# Fitting a minibinder to a DUF179 protein

The surface this binder covers, on a DUF179 domain-containing protein from Deinococcus, is a patch of largely hydrophobic strand residues bordered by loops, helices and a few charged side chains. The binder has 66 residues and meets the patch mainly through its first helix.

Target sequence: MELTFLVANPYLQGDYFQESVILVLEHDEKGALGLIVNQESTARIADVVEGGTSNDPVLLGGPVDQKFGWCIYRYPTGMEGEIKLGGTTCVSTSYLILQHLMQSVGSEYHLIMGYSGWGTGQLEKECQEGTWLWVHMDDSLIFDTPVEERWSKAIASLGIVPAQIMPGGAKA

Starting binder: SNREQFYLYQVLFVIKIIIQNPSISDDYLFEEEEIDRMLKALAKRYGKDSEEYKEYKKILEKNLIN

Folding the sequences together gives this model.
Amino acid sequence: MELTFLVANPYLQGDYFQESVILVLEHDEKGALGLIVNQESTARIADVVEGGTSNDPVLLGGPVDQKFGWCIYRYPTGMEGEIKLGGTTCVSTSYLILQHLMQSVGSEYHLIMGYSGWGTGQLEKECQEGTWLWVHMDDSLIFDTPVEERWSKAIASLGIVPAQIMPGGAKA
Amino acid sequence: SNREQFYLYQVLFVIKIIIQNPSISDDYLFEEEEIDRMLKALAKRYGKDSEEYKEYKKILEKNLIN
């Protein structure tokens, strides 16, 4: 089962979203909701949640509501507040799920602060203008790929070289 | 909509951080409009007369930006 990502066009320069990889959580007629999955903060999970022992960085999911946390993880817990995204990948904003994952040996998860949002028609317009490339990959991109390699790996999955990506998103 | 569910649990998450992490609770100050939105979500879930709502309201109002 595959997840859906928006990947910043290589020609996007000087923008908050330059070289970003965004996991799409929802996309419907009212807009879209996503999390940047390749931007680290200086905070560690242990710094945000009392009792945490993880030295993994907290990710920055976007500019909106950066005080609010998201958890993306492998393998359903069955706990209240869990939303399945595809395959075994889940999302939740539940503090209890986060605590459960922190205490579970071998759990695979990210704590992400803030999100990226699009209003009605906005994502479609930005895609038409070439800002975003749609990428469909499994969750190995976010759990088995170093953060600094995620953008280039997502671009490579399209089977194209940067010179084939025209300004404005059109392919040659 | 999953967005309403996400937001409710995010509000509860913030409350948990404030209660359980006193060393960083001063980083979680909110404008009055934000607190009003949070309180609306809590009221919808628990009811304004519930003990849960009353307790969460006290916590959030202590973290208002002046």
């Amino acid at each position: 089962m595959e997840l859906t990502f928006l990947v910043a066009n290589p020609y996007l320069q000087g923008d908050y979203f330059q070289e970003s990889v965004i996991l799409v959580l929802e996309h419907d007629e009212k807009g879209a909701l996503g999390l940047i999955v390749n931007q680290e903060s200086t905070a560690r999970i242990a710094d945000v949640v009392e009792g945490g022992t993880s030295n993994d960085p907290v990710l920055l999911g976007g500019p909106v509501d950066q005080k609010f946390g998201w958890c993306i993880y492998r393998y359903p817990t069955g706990m209240e507040g869990e939303i399945k995204l595809g395959g075994t990948t889940c999302v939740s904003t539940s503090y209890l799920i986060l605590q459960h994952l922190m205490q579970s040996v071998g759990s695979e998860y990210h704590l992400i602060m803030g999100y990226s949002g699009w209003g009605t028609g906005q994502l479609e317009k930005e895609c038409q203008e070439g800002t975003w490339l749609w990428v469909h990959m499994d969750d190995s991109l976010i759990f088995d790929t170093p953060v600094e390699e995620r953008w280039s790996k997502a671009i490579a999955s399209l089977g194209i070289v940067p010179a084939q990506i025209m300004p404005g998103g059109a392919k040659a | 909509s999953n967005r309403e569910q996400f937001y409710l649990y995010q509000v509860l998450f913030v409350i948990k951080i404030i209660i359980q992490n006193p060393s960083i609770s001063d980083d979680y100050l909110f404008e009055e409009e934000e607190i009003d939105r949070m309180l609306k979500a809590l009221a919808k879930r628990y009811g304004k007369d519930s003990e849960e709502y009353k307790e969460y309201k006290k916590i959030l109002e202590k973290n208002l930006i002046n």

All structures and binding outcomes here are computed predictions, not laboratory measurements. A script makes each candidate by changing the parent sequence, meaning the best design so far.

## 1. Arg3Ala, Gln20Glu and Met38Glu

Q: Do Arg3Ala, Gln20Glu and Met38Glu together tend to improve or spoil predicted binding?

A: They tend to spoil it. In the parent's first helix, Arg3 forms a salt bridge with target Glu26 and Gln20 hydrogen-bonds to target Tyr95. Met38, in the third helix, rests on target Phe68. The candidate cannot be placed reliably, and no single change can be blamed.

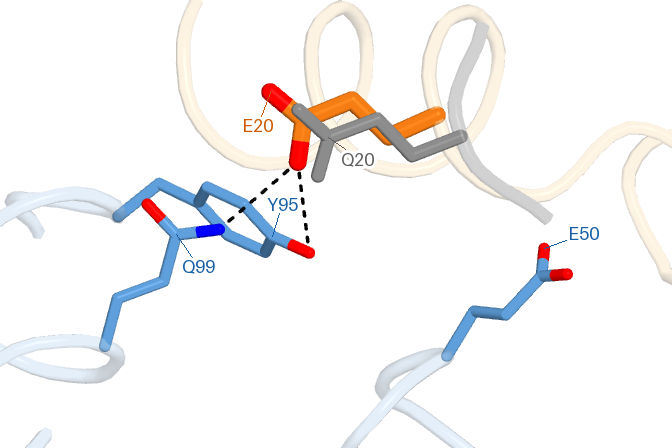
Gln20Glu near target Glu50, Tyr95 and Gln99, with the old side chain gray, the new one orange and target residues blue. Throughout, dashed lines are the polar contacts of just the one model drawn; the description keeps to bonds found in a majority of the models.

## 2. Arg3Ile

Q: Is predicted binding impaired by Arg3Ile?

A: Yes, it is impaired, and the binder's position becomes uncertain. Besides pairing with target Glu26, Arg3 hydrogen-bonds to the target's Ala32 backbone and lies against its Leu33. Isoleucine can supply neither polar interaction, which probably explains the loss.

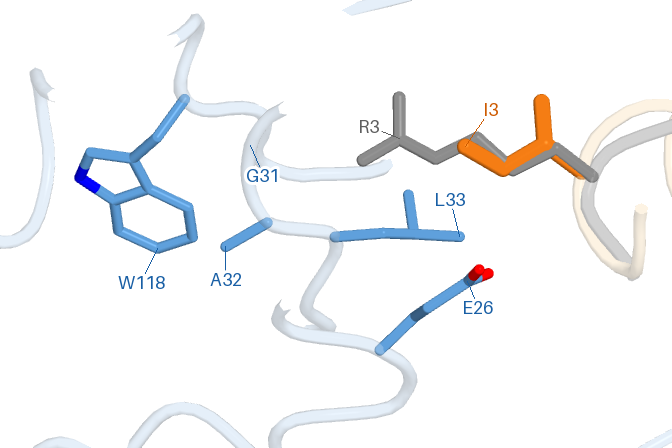
Arg3Ile beside target Glu26, Ala32 and Leu33.

## 3. Phe6Leu, Tyr9Gln and Phe13Gln

Q: Suppose Phe6Leu, Tyr9Gln and Phe13Gln are introduced. What happens to binding?

A: It is predicted to weaken. These rings line the first helix: Phe6 meets target strand residues including Trp70, Tyr9 hydrogen-bonds to target Glu80, and Phe13 touches target Tyr95 and Leu98. No dependable complex emerges, plausibly because so much packing surface disappears at once.

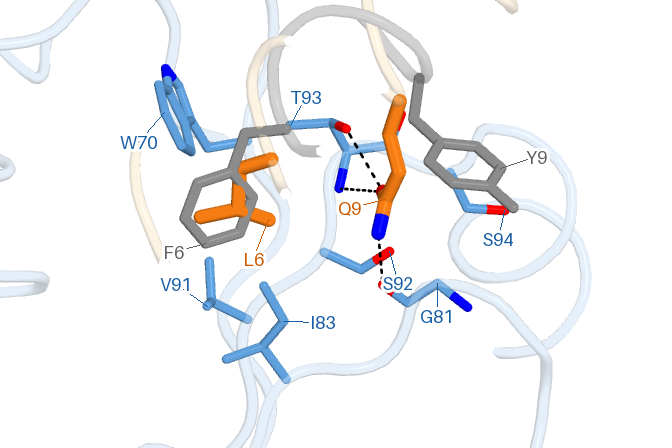
Phe6Leu and Tyr9Gln near target Trp70, Gly81, Ile83 and Thr93.

## 4. Phe30Val

Q: Does Phe30Val favor or disfavor modelled binding?

A: It disfavors binding. From a binder loop, Phe30 leans on target Lys67 and Phe68. Valine may be too short to cover them, although its placement is too uncertain to confirm this.

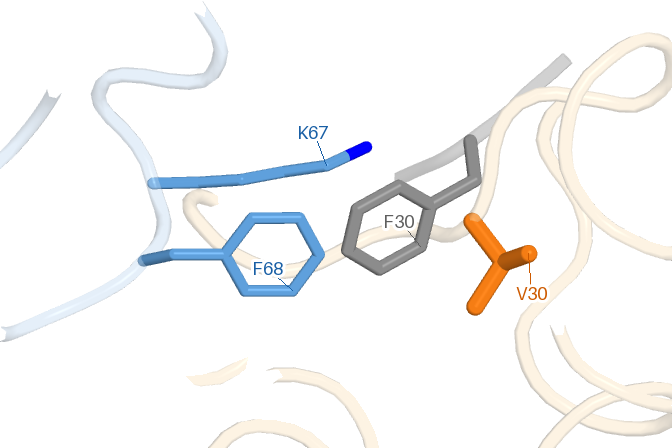
Phe30Val opposite target Lys67 and Phe68.

## 5. Gln10Leu, Lys16Arg and Ile17Thr

Q: What is the predicted outcome of Gln10Leu, Lys16Arg and Ile17Thr?

A: Impaired binding. Along the parent's first helix, Gln10 contacts target Phe68, Trp70 and Thr93, Lys16 meets target Tyr95, and Ile17 meets target Val48. Position 10 loses polarity while 17 gains it, but there is no trustworthy structure and the effects cannot be separated.

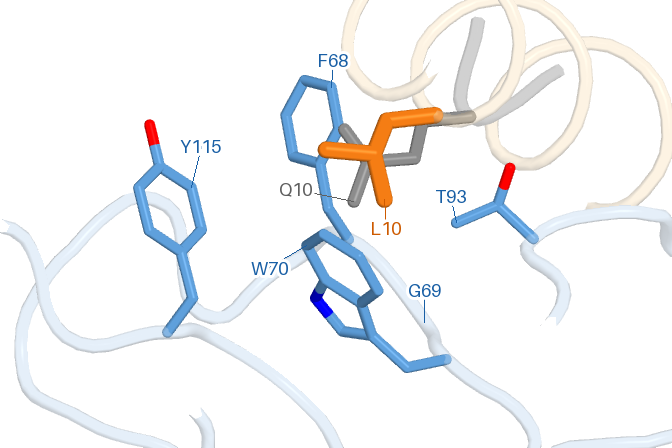
Gln10Leu among target Phe68, Gly69, Trp70 and Thr93.

## 6. Phe30Arg

Q: Is Phe30Arg expected to compromise the binder's hold?

A: Yes, that is likely. The loop's ring, which rests on target Lys67 and Phe68, becomes a flexible positive side chain, and no clear binding arrangement results. Lys67 might repel it, but since valine also fares worse, losing the ring is the simpler inference.

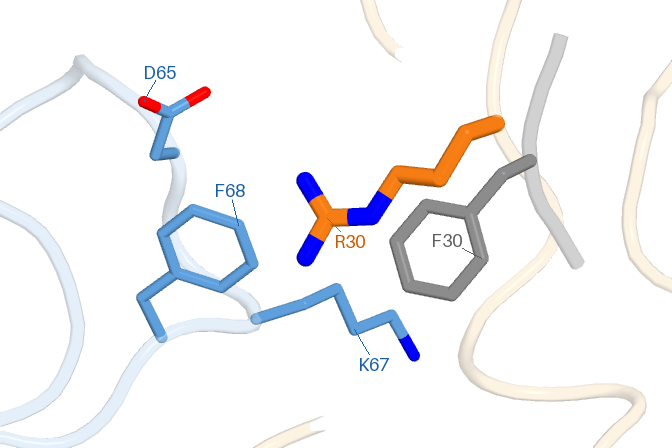
Phe30Arg near target Asp65, Lys67 and Phe68.

## 7. Arg3Asn, Gln10Tyr and Met38Phe

Q: Do Arg3Asn, Gln10Tyr and Met38Phe improve or spoil computed binding?

A: They tend to spoil it. The binder gives up the charge that pairs with target Glu26, while two of its residues touching target Phe68 grow bulkier. Lost attraction or crowding could be responsible, but the new contacts are unresolved.

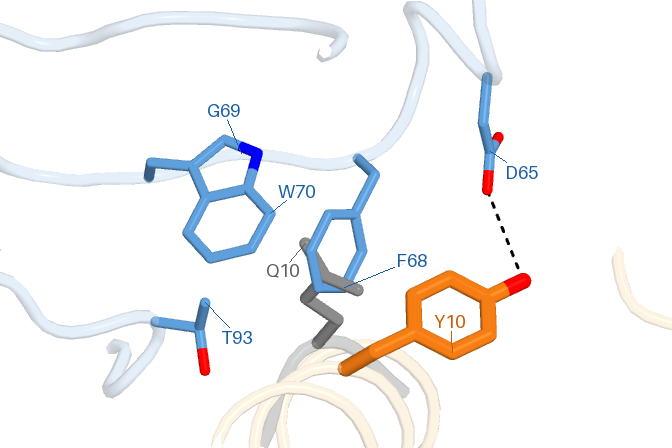
Gln10Tyr beside target Phe68, Trp70 and Thr93.

## 8. Gln5Asn, Tyr9Arg and Gln10Glu

Q: Is modelled binding impaired by Gln5Asn, Tyr9Arg and Gln10Glu?

A: Yes, it is. In the first helix, Gln5 only grazes the target, whereas Tyr9 and Gln10 both sit against target Thr93. Charges may be costly at these packed positions, though the candidate gives no reliable complex to inspect.

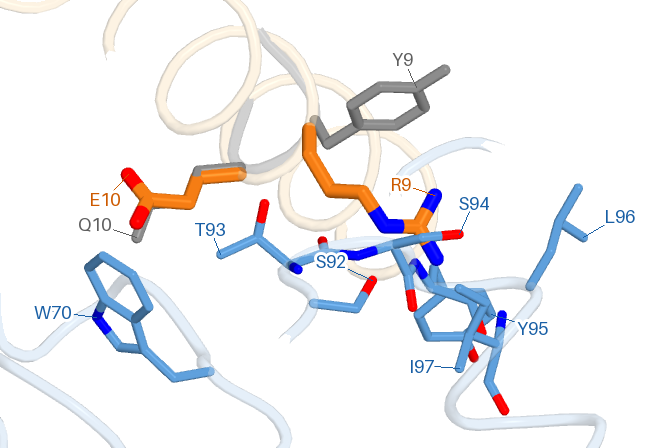
Tyr9Arg and Gln10Glu, overlaid on the parent's pose, near target Trp70, Thr93 and Ser94.

## 9. Val14Phe

Q: Suppose the binder carries Val14Phe. How does predicted binding respond?

A: It probably weakens. Val14, in the first helix, fits against target Phe68, where a large ring may lack room. The candidate's placement is doubtful, so crowding remains a guess. The starting binder is still the parent sequence.

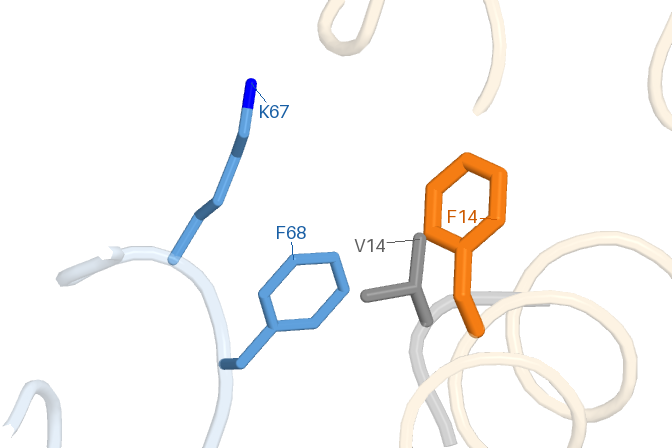
Val14Phe next to target Lys67 and Phe68.

## 10. Lys16Glu

Q: Does Lys16Glu favor or disfavor predicted binding?

A: It favors binding and joins the parent sequence. This first-helix position touches target Tyr95 both before and after. Elsewhere, binder Tyr7 gains contact with target Phe68, and binder Gln10 gains a hydrogen bond to the target's Gly69 backbone. The helix may settle differently, but the local contacts do not explain why reversing the charge helps.

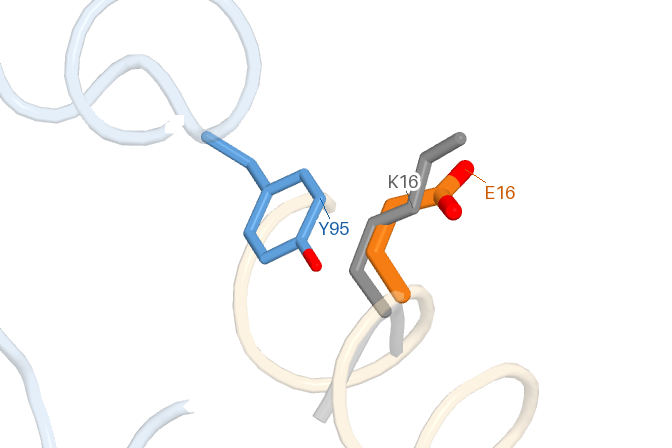
Lys16Glu alongside target Tyr95.

## 11. Arg3Phe

Q: What is the computed outcome of Arg3Phe?

A: Impaired binding. Phenylalanine merely brushes target Glu26, giving up the salt bridge and the contacts with target Ala32 and Leu33. The contacts just gained by binder Tyr7 and Gln10 vanish too. As with isoleucine, hydrophobic bulk seems a poor substitute for arginine's charge and hydrogen bonding.

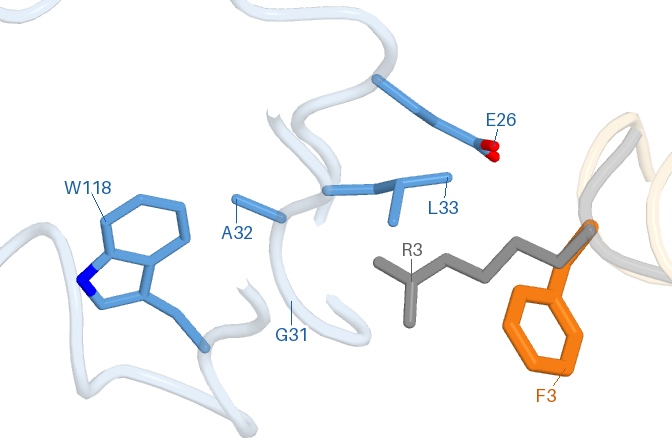
Arg3Phe facing target Glu26, Ala32 and Leu33.

## 12. Phe13Trp

Q: Is Phe13Trp likely to compromise the modelled hold?

A: No, the hold is predicted to tighten greatly, and the change is carried forward. In the parent's first helix, Phe13 touches target Ser94, Tyr95 and Leu98. Tryptophan keeps these and also reaches target Gly69, Trp70, Cys71, Thr93 and Leu111.

Its larger double ring appears to fill a hollow between the target's helix and strands. The gain comes even though binder Asn21 loses its hydrogen bond to the target's Glu50 backbone and binder Ile24 eases away from target Val48.

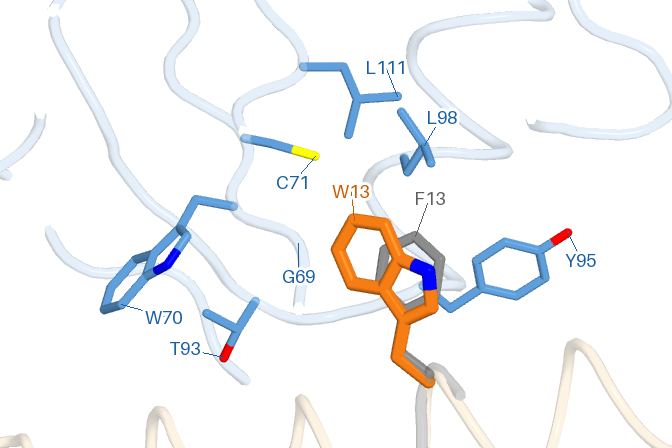
Phe13Trp among target Gly69, Trp70, Cys71, Tyr95, Leu98 and Leu111.

## 13. Phe6Leu

Q: Does Phe6Leu alone tend to improve or spoil predicted binding?

A: It tends to spoil it. Leucine retains contact with target Trp70, Ile83 and Thr93 but no longer reaches target Leu33 or Val91. Binder Asn2 also loses its hydrogen bonding to target Glu26. This hydrophobic patch seems to need the ring's full reach.

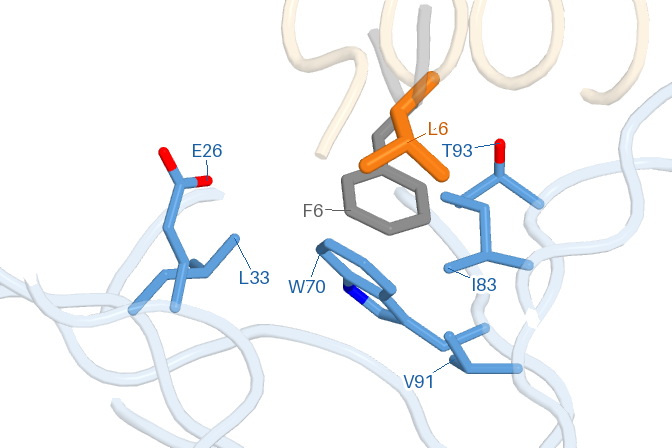
Phe6Leu against target Leu33, Trp70, Ile83, Val91 and Thr93.

## 14. Ile24Lys

Q: Is computed binding impaired by Ile24Lys?

A: No, it is roughly preserved, and the parent sequence stays. Either side chain at this second-helix position only skims target Val48, so there seems little to lose. Binder Trp13 slips off target Trp70 without evident cost.

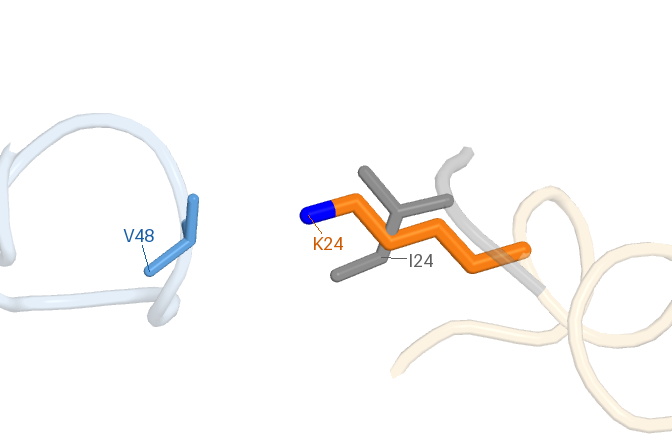
Ile24Lys near target Val48.

## 15. Ile17Val

Q: Suppose Ile17Val is introduced. What happens to predicted binding?

A: Probably very little, and the change is not kept. In the current parent, Ile17 in the first helix rests on target Tyr95, and the shorter valine does the same, suggesting the extra carbon is dispensable. Binder Trp13 again loses touch with target Trp70.

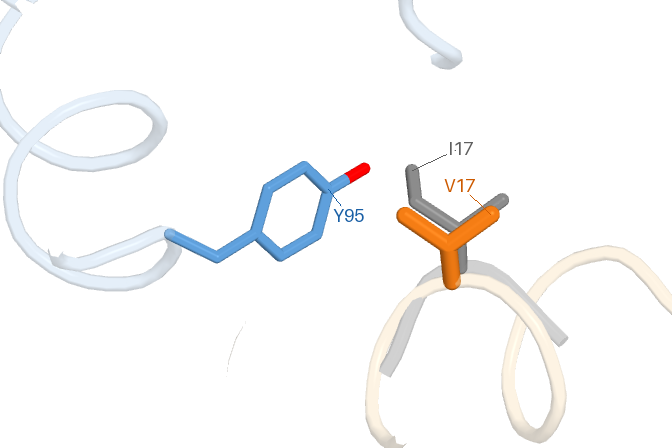
Ile17Val beside target Tyr95.

## 16. Glu31Asp

Q: Does Glu31Asp favor or disfavor modelled binding?

A: It does neither, so the parent stands. This binder loop residue keeps its charge and has no lasting contact with the target in either form. The hydrogen bond from binder Tyr9 to target Glu80 disappears with no apparent penalty.

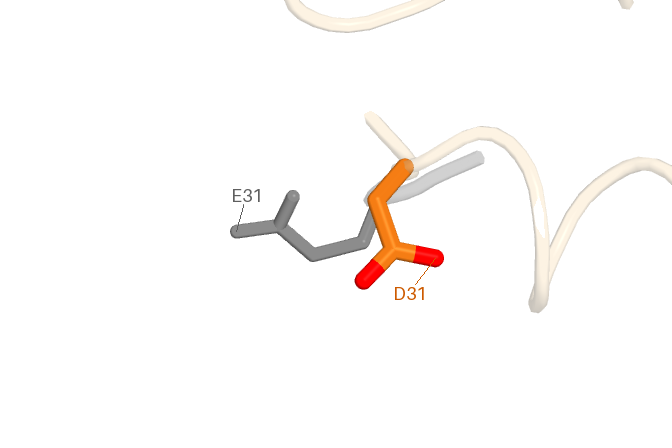
Glu31Asp, with no target residue close enough to draw.

## 17. Ile17Val, Ile24Lys and Asn63Gln

Q: What is the predicted outcome of combining Ile17Val, Ile24Lys and Asn63Gln?

A: Improved binding, and all three enter the parent sequence. Val17 stays on target Tyr95. Lys24 now hydrogen-bonds to the backbone of target Val48, a residue that isoleucine hardly reaches, and binder Glu16 gains contact with target Leu96. Position 63, in the binder's fourth helix, has no persistent target contact before or after.

Lysine's long, amine-tipped chain suits such a backbone bond. Yet the first two changes are neutral separately and Asn63Gln is untested alone, so the credit belongs to the combination.

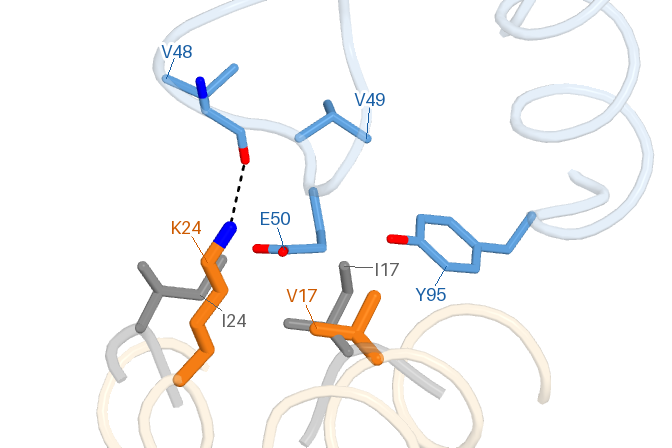
Ile17Val and Ile24Lys near target Val48, Glu50 and Tyr95.

## 18. Phe6Ser, Gln10Phe and Val14Arg

Q: Are Phe6Ser, Gln10Phe and Val14Arg expected to compromise the hold?

A: Yes, severely, and the candidate is dropped. In the parent, Phe6 covers the target's hydrophobic strands while Gln10 and Val14 meet target Phe68. The binder now sits differently: Ser6 hydrogen-bonds through its backbone to target Tyr11, Phe10 grazes that same residue, and Arg14 finds no stable partner. Together, the changes probably dismantle the helix face that matches the original site.

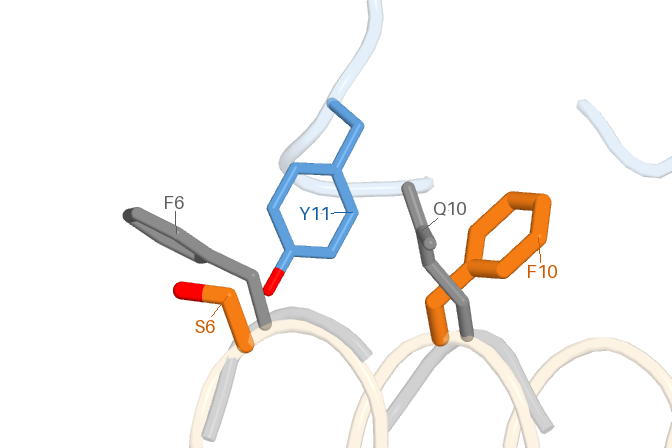
Phe6Ser and Gln10Phe near target Tyr11, with the old binder overlaid on the new pose.

## What this target wants from a binder

The best design is candidate 17, carrying Phe13Trp, Lys16Glu, Ile17Val, Ile24Lys and Asn63Gln. Its predicted binding is far better than the starting binder's, and its interface is modelled with confidence.

Final binder: SNREQFYLYQVLWVIEVIIQNPSKSDDYLFEEEEIDRMLKALAKRYGKDSEEYKEYKKILEKQLIN

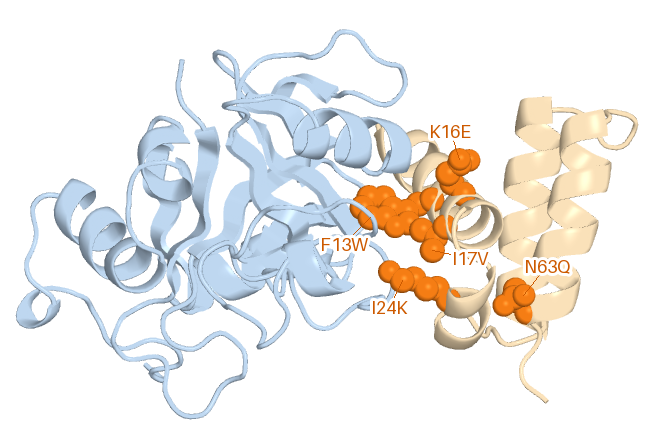
The whole final complex, with the target pale blue, the binder pale orange and side chains that differ from the start as orange spheres.

The predictions favor a first helix that presents large aromatic side chains. Binder Phe6 spans target Leu33, Trp70, Ile83 and Val91, while tryptophan at 13, the largest gain, reaches target Cys71, Leu98 and Leu111. Near the start of that helix, they favor arginine at 3, opposite target Glu26.

Around target Phe68, the preferred binder keeps a compact Val14 and an aromatic Phe30. Its Tyr9 and Gln10 also sit in the interface, though both are only ever changed alongside other residues. At the edge, glutamate is favored over lysine at binder position 16, while Val17, Lys24 and Gln63 are supported only as a set.

The predictions argue against trading the binder's Arg3 for a hydrophobic residue, shrinking Phe6, putting a bulky side chain at 14 or removing the ring at 30. Extra size appears to help where the target has room for it, as it does opposite position 13.